Student: The target is a PepSY domain-containing protein from Enterobacterales: MKKVFLITALSLGIVATANAAYISGDYPVCISENAFDRLHTAASHDDKEAVAKLMQTECLFLKEGFPIEKVVSQGWTSGVAHVKVYVKGSGEIIDVWTNSENLKSGKK

The starting nanobody, numbered sequentially rather than by an antibody scheme, is: EVQLQASGGGLVQAGGSLRLSCAASRSISGYLILGWYRQAPGKQRELVASIIAQVRTKYPDSVKGRFAISRDNAENTVYLQMNSLKPEDTAVYYCNTVTGDGDGFWGQGTQVTVSS

Computed backbone of the complex, before any changes:
Amino acid sequence: MKKVFLITALSLGIVATANAAYISGDYPVCISENAFDRLHTAASHDDKEAVAKLMQTECLFLKEGFPIEKVVSQGWTSGVAHVKVYVKGSGEIIDVWTNSENLKSGKK
Amino acid sequence: EVQLQASGGGLVQAGGSLRLSCAASRSISGYLILGWYRQAPGKQRELVASIIAQVRTKYPDSVKGRFAISRDNAENTVYLQMNSLKPEDTAVYYCNTVTGDGDGFWGQGTQVTVSS
């Protein structure tokens, strides 16, 4: 049962990102889970045309420090996070899907 | 900085249509949000339509099925087609753009008045 504590330690890392306050800006976000899955698949197959299409339509980079309103879910095996971000420029809250590594805790 | 010029408002009878235009001083390709808002006298500004990440449109129930947002990236222009207009659609209409940085830019409003 040695791996149980490794999973617990990984879960503690997820707890830190579960309190995330902002987007790092180092990873793209997509406006649906389906779009994020397609981006990941296209990138894993080095399909530059598909990646470019997604980055022109359903996916984009948000600036470092873009505020997170809520972490909706975060998959420990998938590394996928679903977050709500507050868009100050319009006042809207929108849902995005991104790499868990894009989530940062604390104040920017 | 992005400057936005909204136009196309006017007086129209209930059941009529109008198309609003919002010309941007810079490219609107790759913006996070393109949107239309409205504010009636004595009320808070409210969302009317938005395009999120170039493709996903969003409408409140009050205008869904009657209004359509679109864009022309070559002309740097955002449109709002308003059909089946009702007196309660009377308001000043504002366009808005938001970059991936979260910075928002607002146009001057255009008045829409719907008579019964």

How does it sit?

Tutor: Its CDR1 residue Leu32 rests on a hydrophobic patch of target Leu60, Leu62, Phe66, Val87 and Ile94. CDR2 lies against target Ile31, Thr57 and Glu58 and makes polar bonds to Glu92. CDR3 hydrogen-bonds to the backbone of target Lys63 and Gly89. However plausible, all structures and binding effects here are computed, not measured.

Student: Each trial modifies the incumbent, the best design so far. What does Gln54 to Tyr do in CDR2?

Tutor: It is predicted to bind worse, so the starting design stays. Tyrosine keeps glutamine's contact with target Thr57 and adds a backbone hydrogen bond there, which leaves the decline unexplained.

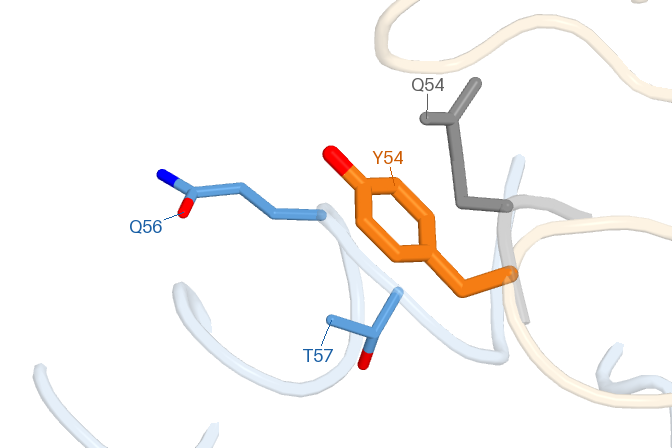
Gln54 to Tyr beside target Gln56 and Thr57, with old side chain gray, new orange and target blue. The close-ups each come from a single predicted structure, whose polar contacts are dashed; only those that persist from model to model count as bonds in the text.

Student: What about Leu32 to Ala with Ala53 to Asn?

Tutor: The pair is much less likely to bind, by the model, and has no reliable pose. Alanine may leave the hydrophobic patch unfilled, or polar asparagine may sit poorly where Ala53 meets target Ile31 and Glu58. Their effects cannot be separated.

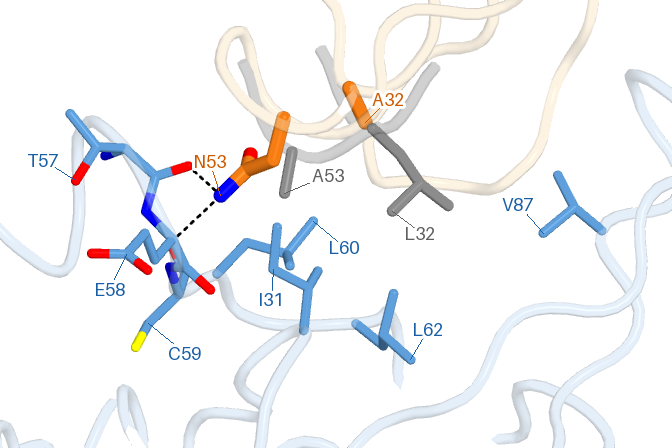
Leu32 to Ala and Ala53 to Asn near target Ile31, Glu58, Leu60 and Val87.

Student: And Ile52 to Thr, in CDR2?

Tutor: That is expected to hurt badly. Threonine still touches target Ile94, but the pose shifts. Despite new hydrogen bonds to the target backbone, binder Leu32 loses target Val87 and Ile94. A smaller, more polar side chain probably supports the hydrophobic packing less well.

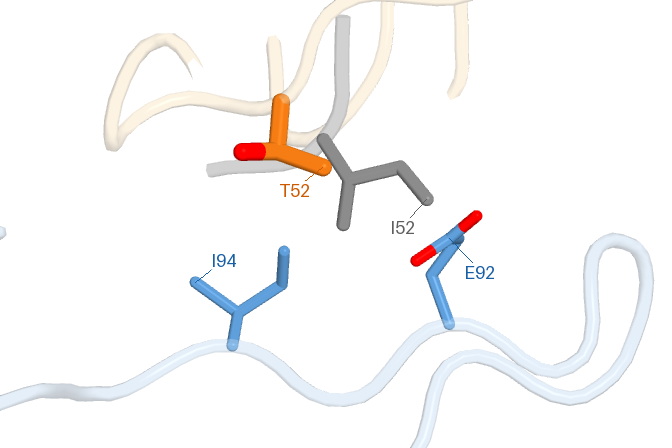
Ile52 to Thr near target Glu92 and Ile94, with the old binder laid onto the new pose.

Student: Ala53 to Pro, by itself?

Tutor: Predicted binding is far worse, and no dependable pose emerges. Proline restricts the backbone and lacks an amide hydrogen, so it may distort the loop facing target Ile31 and Glu58.

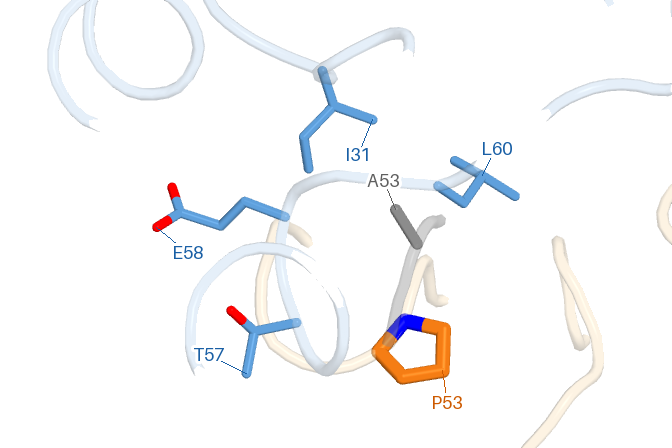
Ala53 to Pro near target Ile31, Thr57, Glu58 and Leu60, laid onto the earlier pose.

Student: How does Val55 to Gln fare in the same loop?

Tutor: Predicted binding is about the same, so the incumbent stands. Glutamine keeps valine's contact with target Glu58 but loses Thr57, while binder Arg56 gains a bond to the backbone of target Asp95.

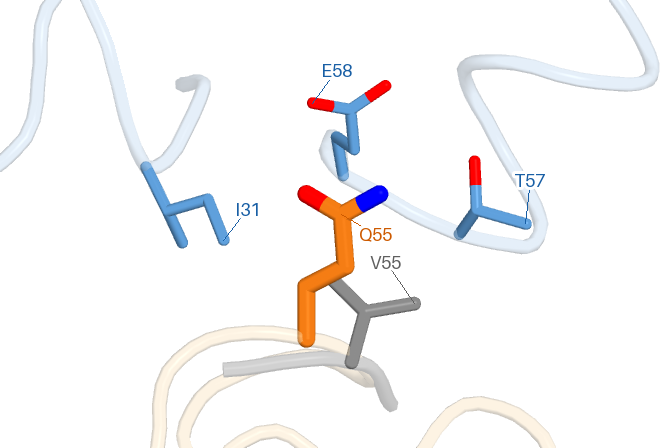
Val55 to Gln beside target Ile31, Thr57 and Glu58.

Student: What happens with Leu32 to Phe?

Tutor: It is predicted to bind better and becomes the incumbent. Phenylalanine keeps leucine's partners and also reaches target Val85, while binder Ile33 picks up target Ile94. The larger ring seems to fill the patch more completely.

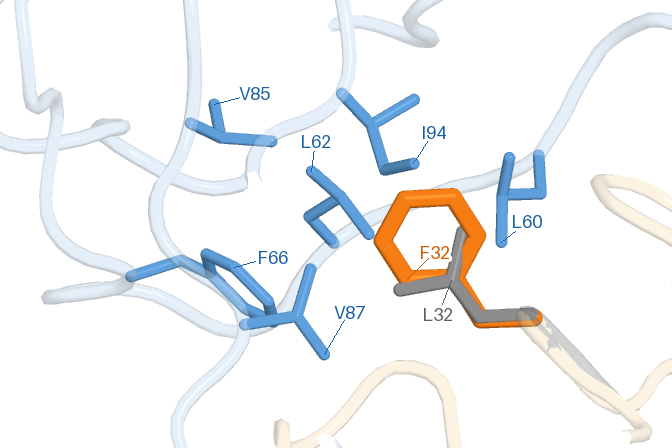
Leu32 to Phe among target Leu60, Leu62, Phe66, Val85, Val87 and Ile94.

Student: In CDR3, what about Gly104 to Pro?

Tutor: The replacement is expected to hurt. Proline presses against target Gly89, which glycine only grazes, but binder Asn96 loses its hydrogen bond to that residue. This loss may outweigh the added packing and a new bond between binder Asp101 and target Lys63.

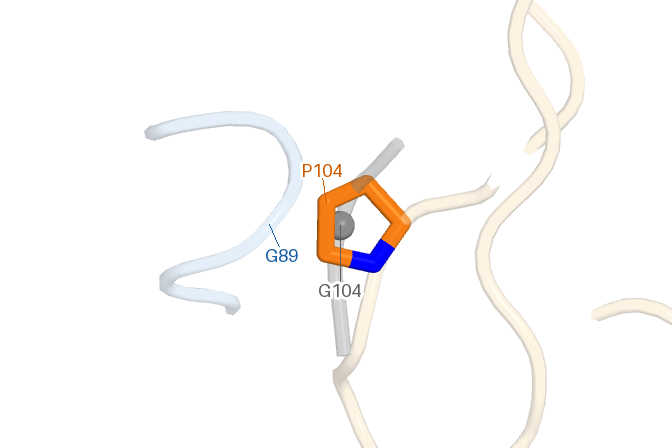
Gly104 to Pro beside target Gly89.

Student: And Gly100 to Trp?

Tutor: By the model, it is less likely to bind. Glycine's backbone hydrogen bond with target Lys63 disappears, and tryptophan merely brushes the surrounding residues. Binder Phe32 also loses target Val85 and Val87, suggesting that the bulk disturbs the fit.

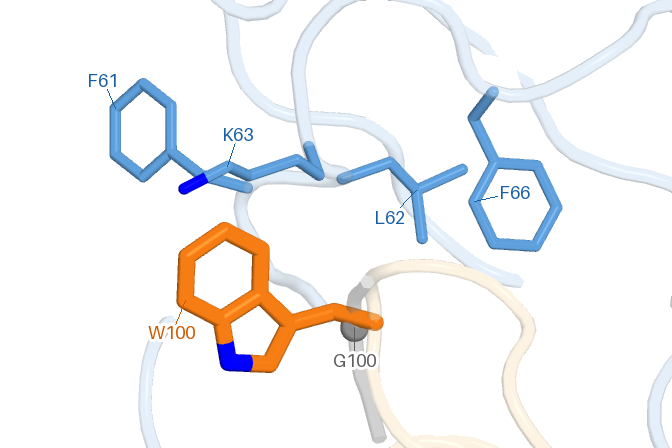
Gly100 to Trp near target Phe61, Leu62, Lys63 and Phe66.

Student: What if Val98 to Asp comes with Gly104 to Asn?

Tutor: Together they are predicted to bind far worse, with no trustworthy pose. Val98 lies against target Val87, Gly89 and Ser90, where burying a charge could be costly. Losing the flexible glycine could also contribute.

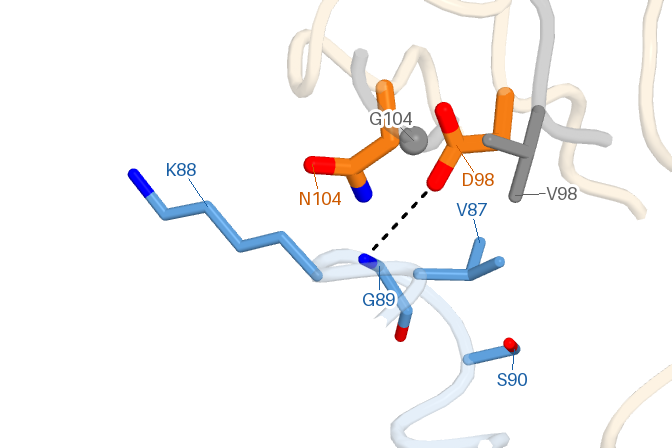
Val98 to Asp and Gly104 to Asn near target Val87, Lys88, Gly89 and Ser90.

Student: And Asp101 to Val with Gly104 to Arg?

Tutor: These are expected to hurt greatly, and the model cannot place the binder convincingly. Valine removes a negative charge beside target Lys63, while arginine adds bulk and positive charge near target Gly89. Either could be responsible.

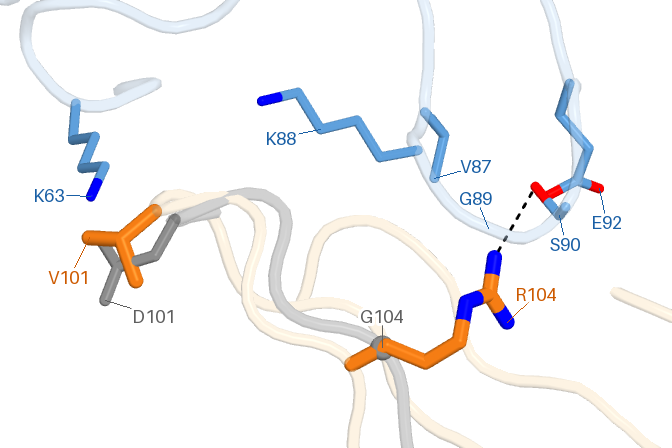
Asp101 to Val and Gly104 to Arg near target Lys63, Lys88, Gly89 and Glu92.

Student: How about Ile33 to Leu in CDR1 with Ala53 to Ile in CDR2?

Tutor: This design is more likely to bind, by the model, and both replacements enter the incumbent. Leu33 keeps target Val87 and Ile94 but leaves Glu92. Ile53 extends alanine's contacts to target Cys59 and Leu60, and binder Phe32 gains target Val96. Broader packing may outweigh lost hydrogen bonds to target Gly89 and Ser90, though neither replacement can take sole credit.

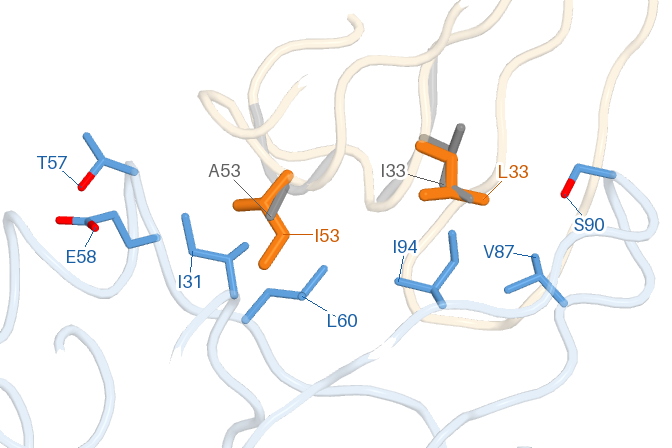
Ile33 to Leu and Ala53 to Ile near target Ile31, Glu58, Leu60, Val87 and Ile94.

Student: Val55 to Ile with Gly102 to Leu?

Tutor: The combination is predicted to bind far worse. Binder position 55 trades target Ile31 for Glu58, and Leu102 settles against target Phe66, which glycine hardly reaches. These contacts do not account for the drop, although CDR3 may need glycine's flexibility.

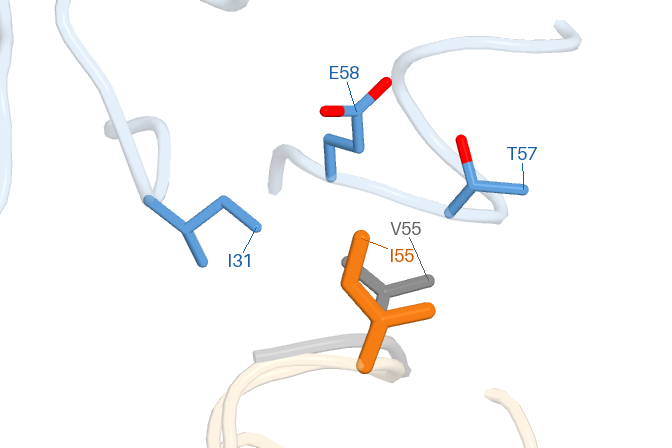
Val55 to Ile beside target Ile31, Thr57 and Glu58.

Student: What does Ile52 to Phe do?

Tutor: It is expected to hurt. The ring adds target Ile31 and Val96 to the Ile94 contact, but binder Phe32 loses target Val85 and Val96. The rings may compete for space. Given the threonine result, this position appears to suit a medium-sized hydrophobic residue.

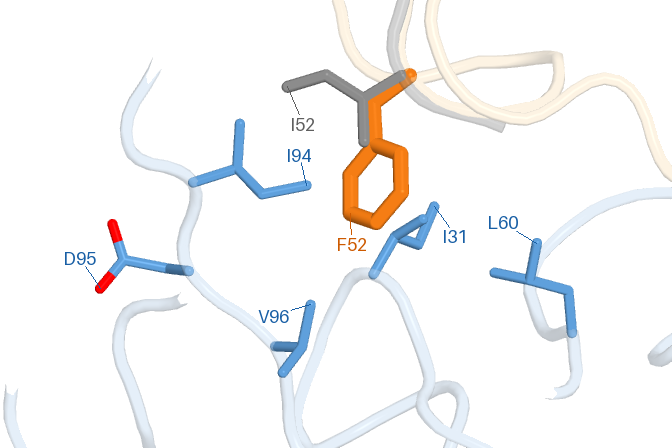
Ile52 to Phe near target Ile31, Leu60, Ile94, Asp95 and Val96.

Student: Back in CDR3, Asn96 to Val?

Tutor: The model makes this less likely to bind. Asparagine hydrogen-bonds to the backbone of target Gly89 and touches Ser90, while valine's side chain cannot make that bond and only skims Gly89. Other hydrogen bonds to this loop return, but binder Leu33 loses target Val87 and Ile94.

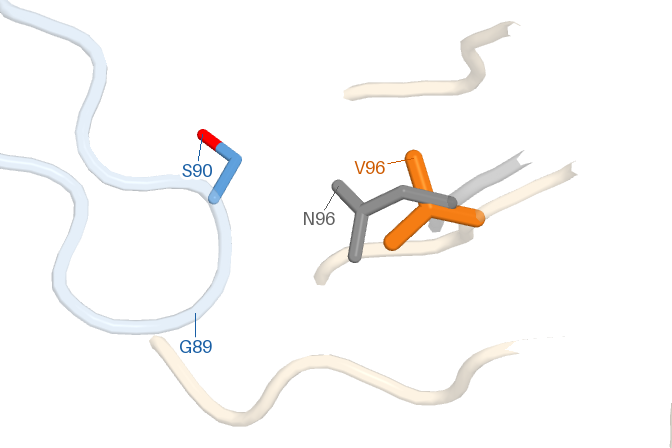
Asn96 to Val beside target Gly89 and Ser90.

Student: And Asn96 to Ala?

Tutor: Predicted binding is worse here too. Alanine makes no lasting target contact, binder Val98 loses target Gly89 and Ser90, and binder Lys58 loses its salt bridge to target Glu92. Both results suggest that asparagine's amide helps position this region.

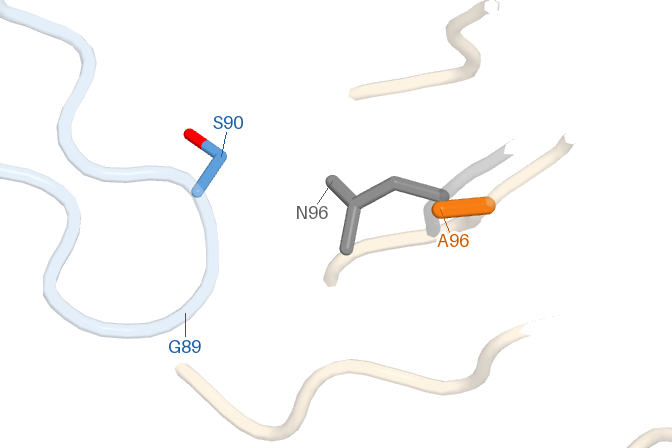
Asn96 to Ala beside target Gly89 and Ser90.

Student: What about Ile53 to Val?

Tutor: It is expected to make little difference, so isoleucine stays. Valine keeps target Ile31 and Glu58 and gains Thr57, but loses Cys59 and Leu60. Isoleucine's longer reach therefore seems dispensable.

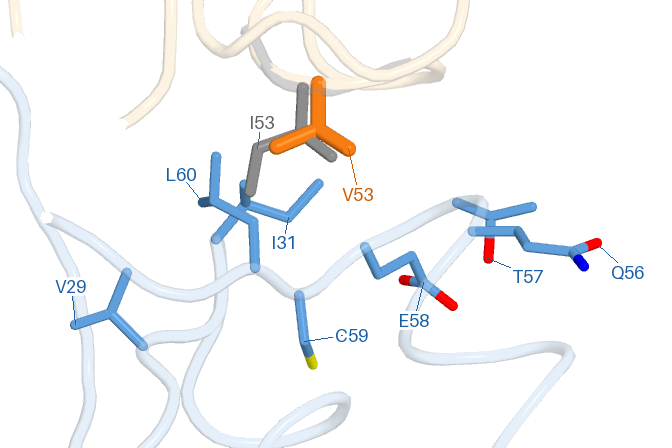
Ile53 to Val near target Ile31, Thr57, Glu58, Cys59 and Leu60.

Student: And Lys58 to Asn, in CDR2?

Tutor: By the model, it is about as likely to bind, and lysine stays. Asparagine gives up the salt bridge and scarcely meets target Glu92. That bridge may be worth little, as often happens when water competes for the charges.

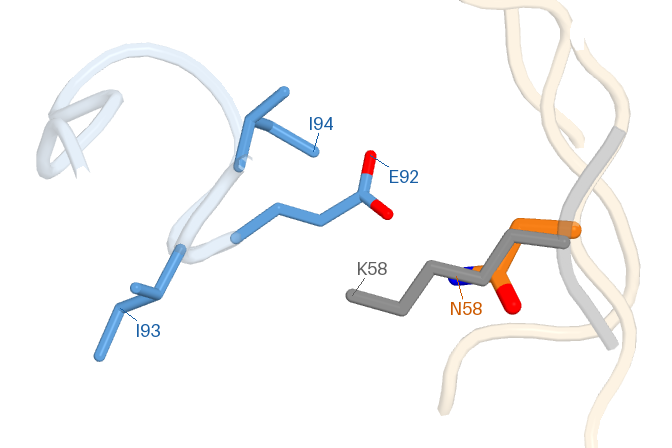
Lys58 to Asn near target Glu92, Ile93 and Ile94.

Student: How does Gly100 to Ala fare?

Tutor: It is expected to help and joins the incumbent. Unlike tryptophan, alanine preserves the backbone hydrogen bond with target Lys63. Binder Ile52 also gains target Ile31, and binder Val55 regains target Glu58. A methyl group may steady the loop without crowding it.

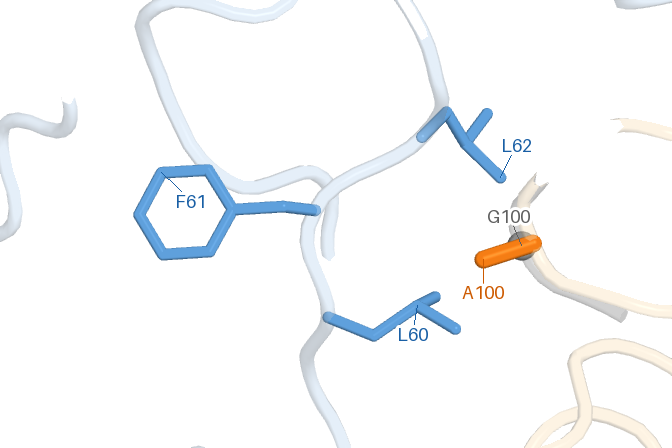
Gly100 to Ala near target Leu60, Phe61 and Leu62.

Student: What about Ser50 to Asn in CDR2 with Asp101 to Asn?

Tutor: Predicted binding is essentially unchanged, so neither is kept. Asn50 loses serine's hydrogen bond to target Glu92, and binder Lys58 loses its salt bridge there. Asn101 still rests on target Lys63. Neither those bonds nor aspartate's charge appears essential.

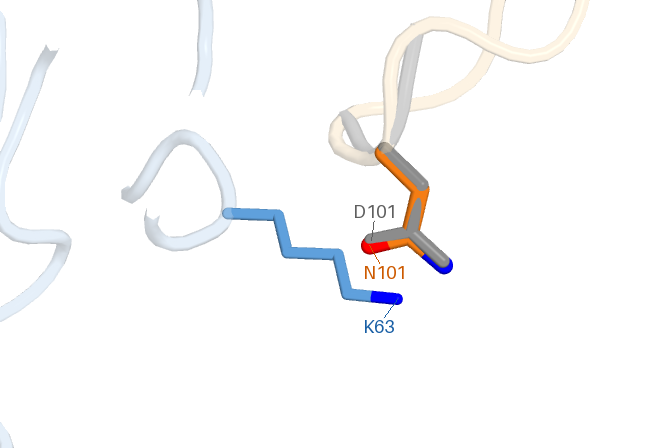
Asp101 to Asn beside target Lys63.

Student: Which design is best overall?

Tutor: The incumbent carrying Leu32 to Phe, Ile33 to Leu, Ala53 to Ile and Gly100 to Ala. It is predicted to bind far better than the start, with a confidently modelled interface: EVQLQASGGGLVQAGGSLRLSCAASRSISGYFLLGWYRQAPGKQRELVASIIIQVRTKYPDSVKGRFAISRDNAENTVYLQMNSLKPEDTAVYYCNTVTADGDGFWGQGTQVTVSS

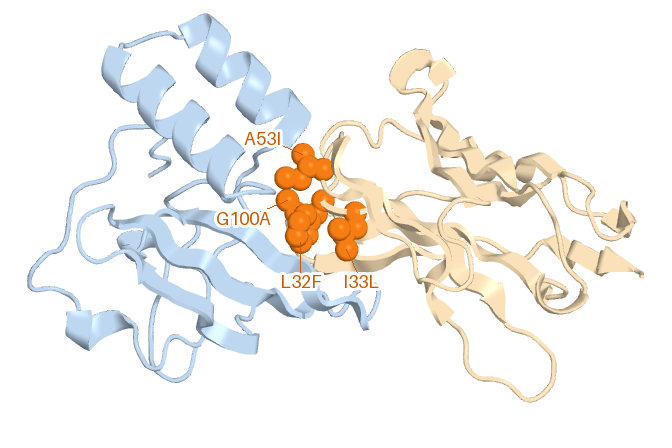
The final complex, with target pale blue, binder pale orange and side chains that differ from the start as orange spheres.

Student: So what does this target want from a binder?

Tutor: The predictions favor well-fitted hydrophobic packing: phenylalanine at binder position 32 on the patch around target Leu60, Phe66 and Val87, supported by Leu33, Ile52, and isoleucine or valine at 53. In CDR3 they favor Asn96 bonding to target Gly89, Val98 packed nearby, and a small residue, preferably alanine, at 100 to keep the backbone bond with target Lys63. Polar bonds to target Glu92 look less important.

They disfavor proline at binder positions 53 and 104, threonine or phenylalanine at 52, tyrosine at 54, tryptophan at 100, and giving up the amide at 96. Charge at 98 and bulk at 102 are suspect, though each appears only in a pair. Extra contacts seem to offer little when they disturb the central packing or the backbone hydrogen bonds.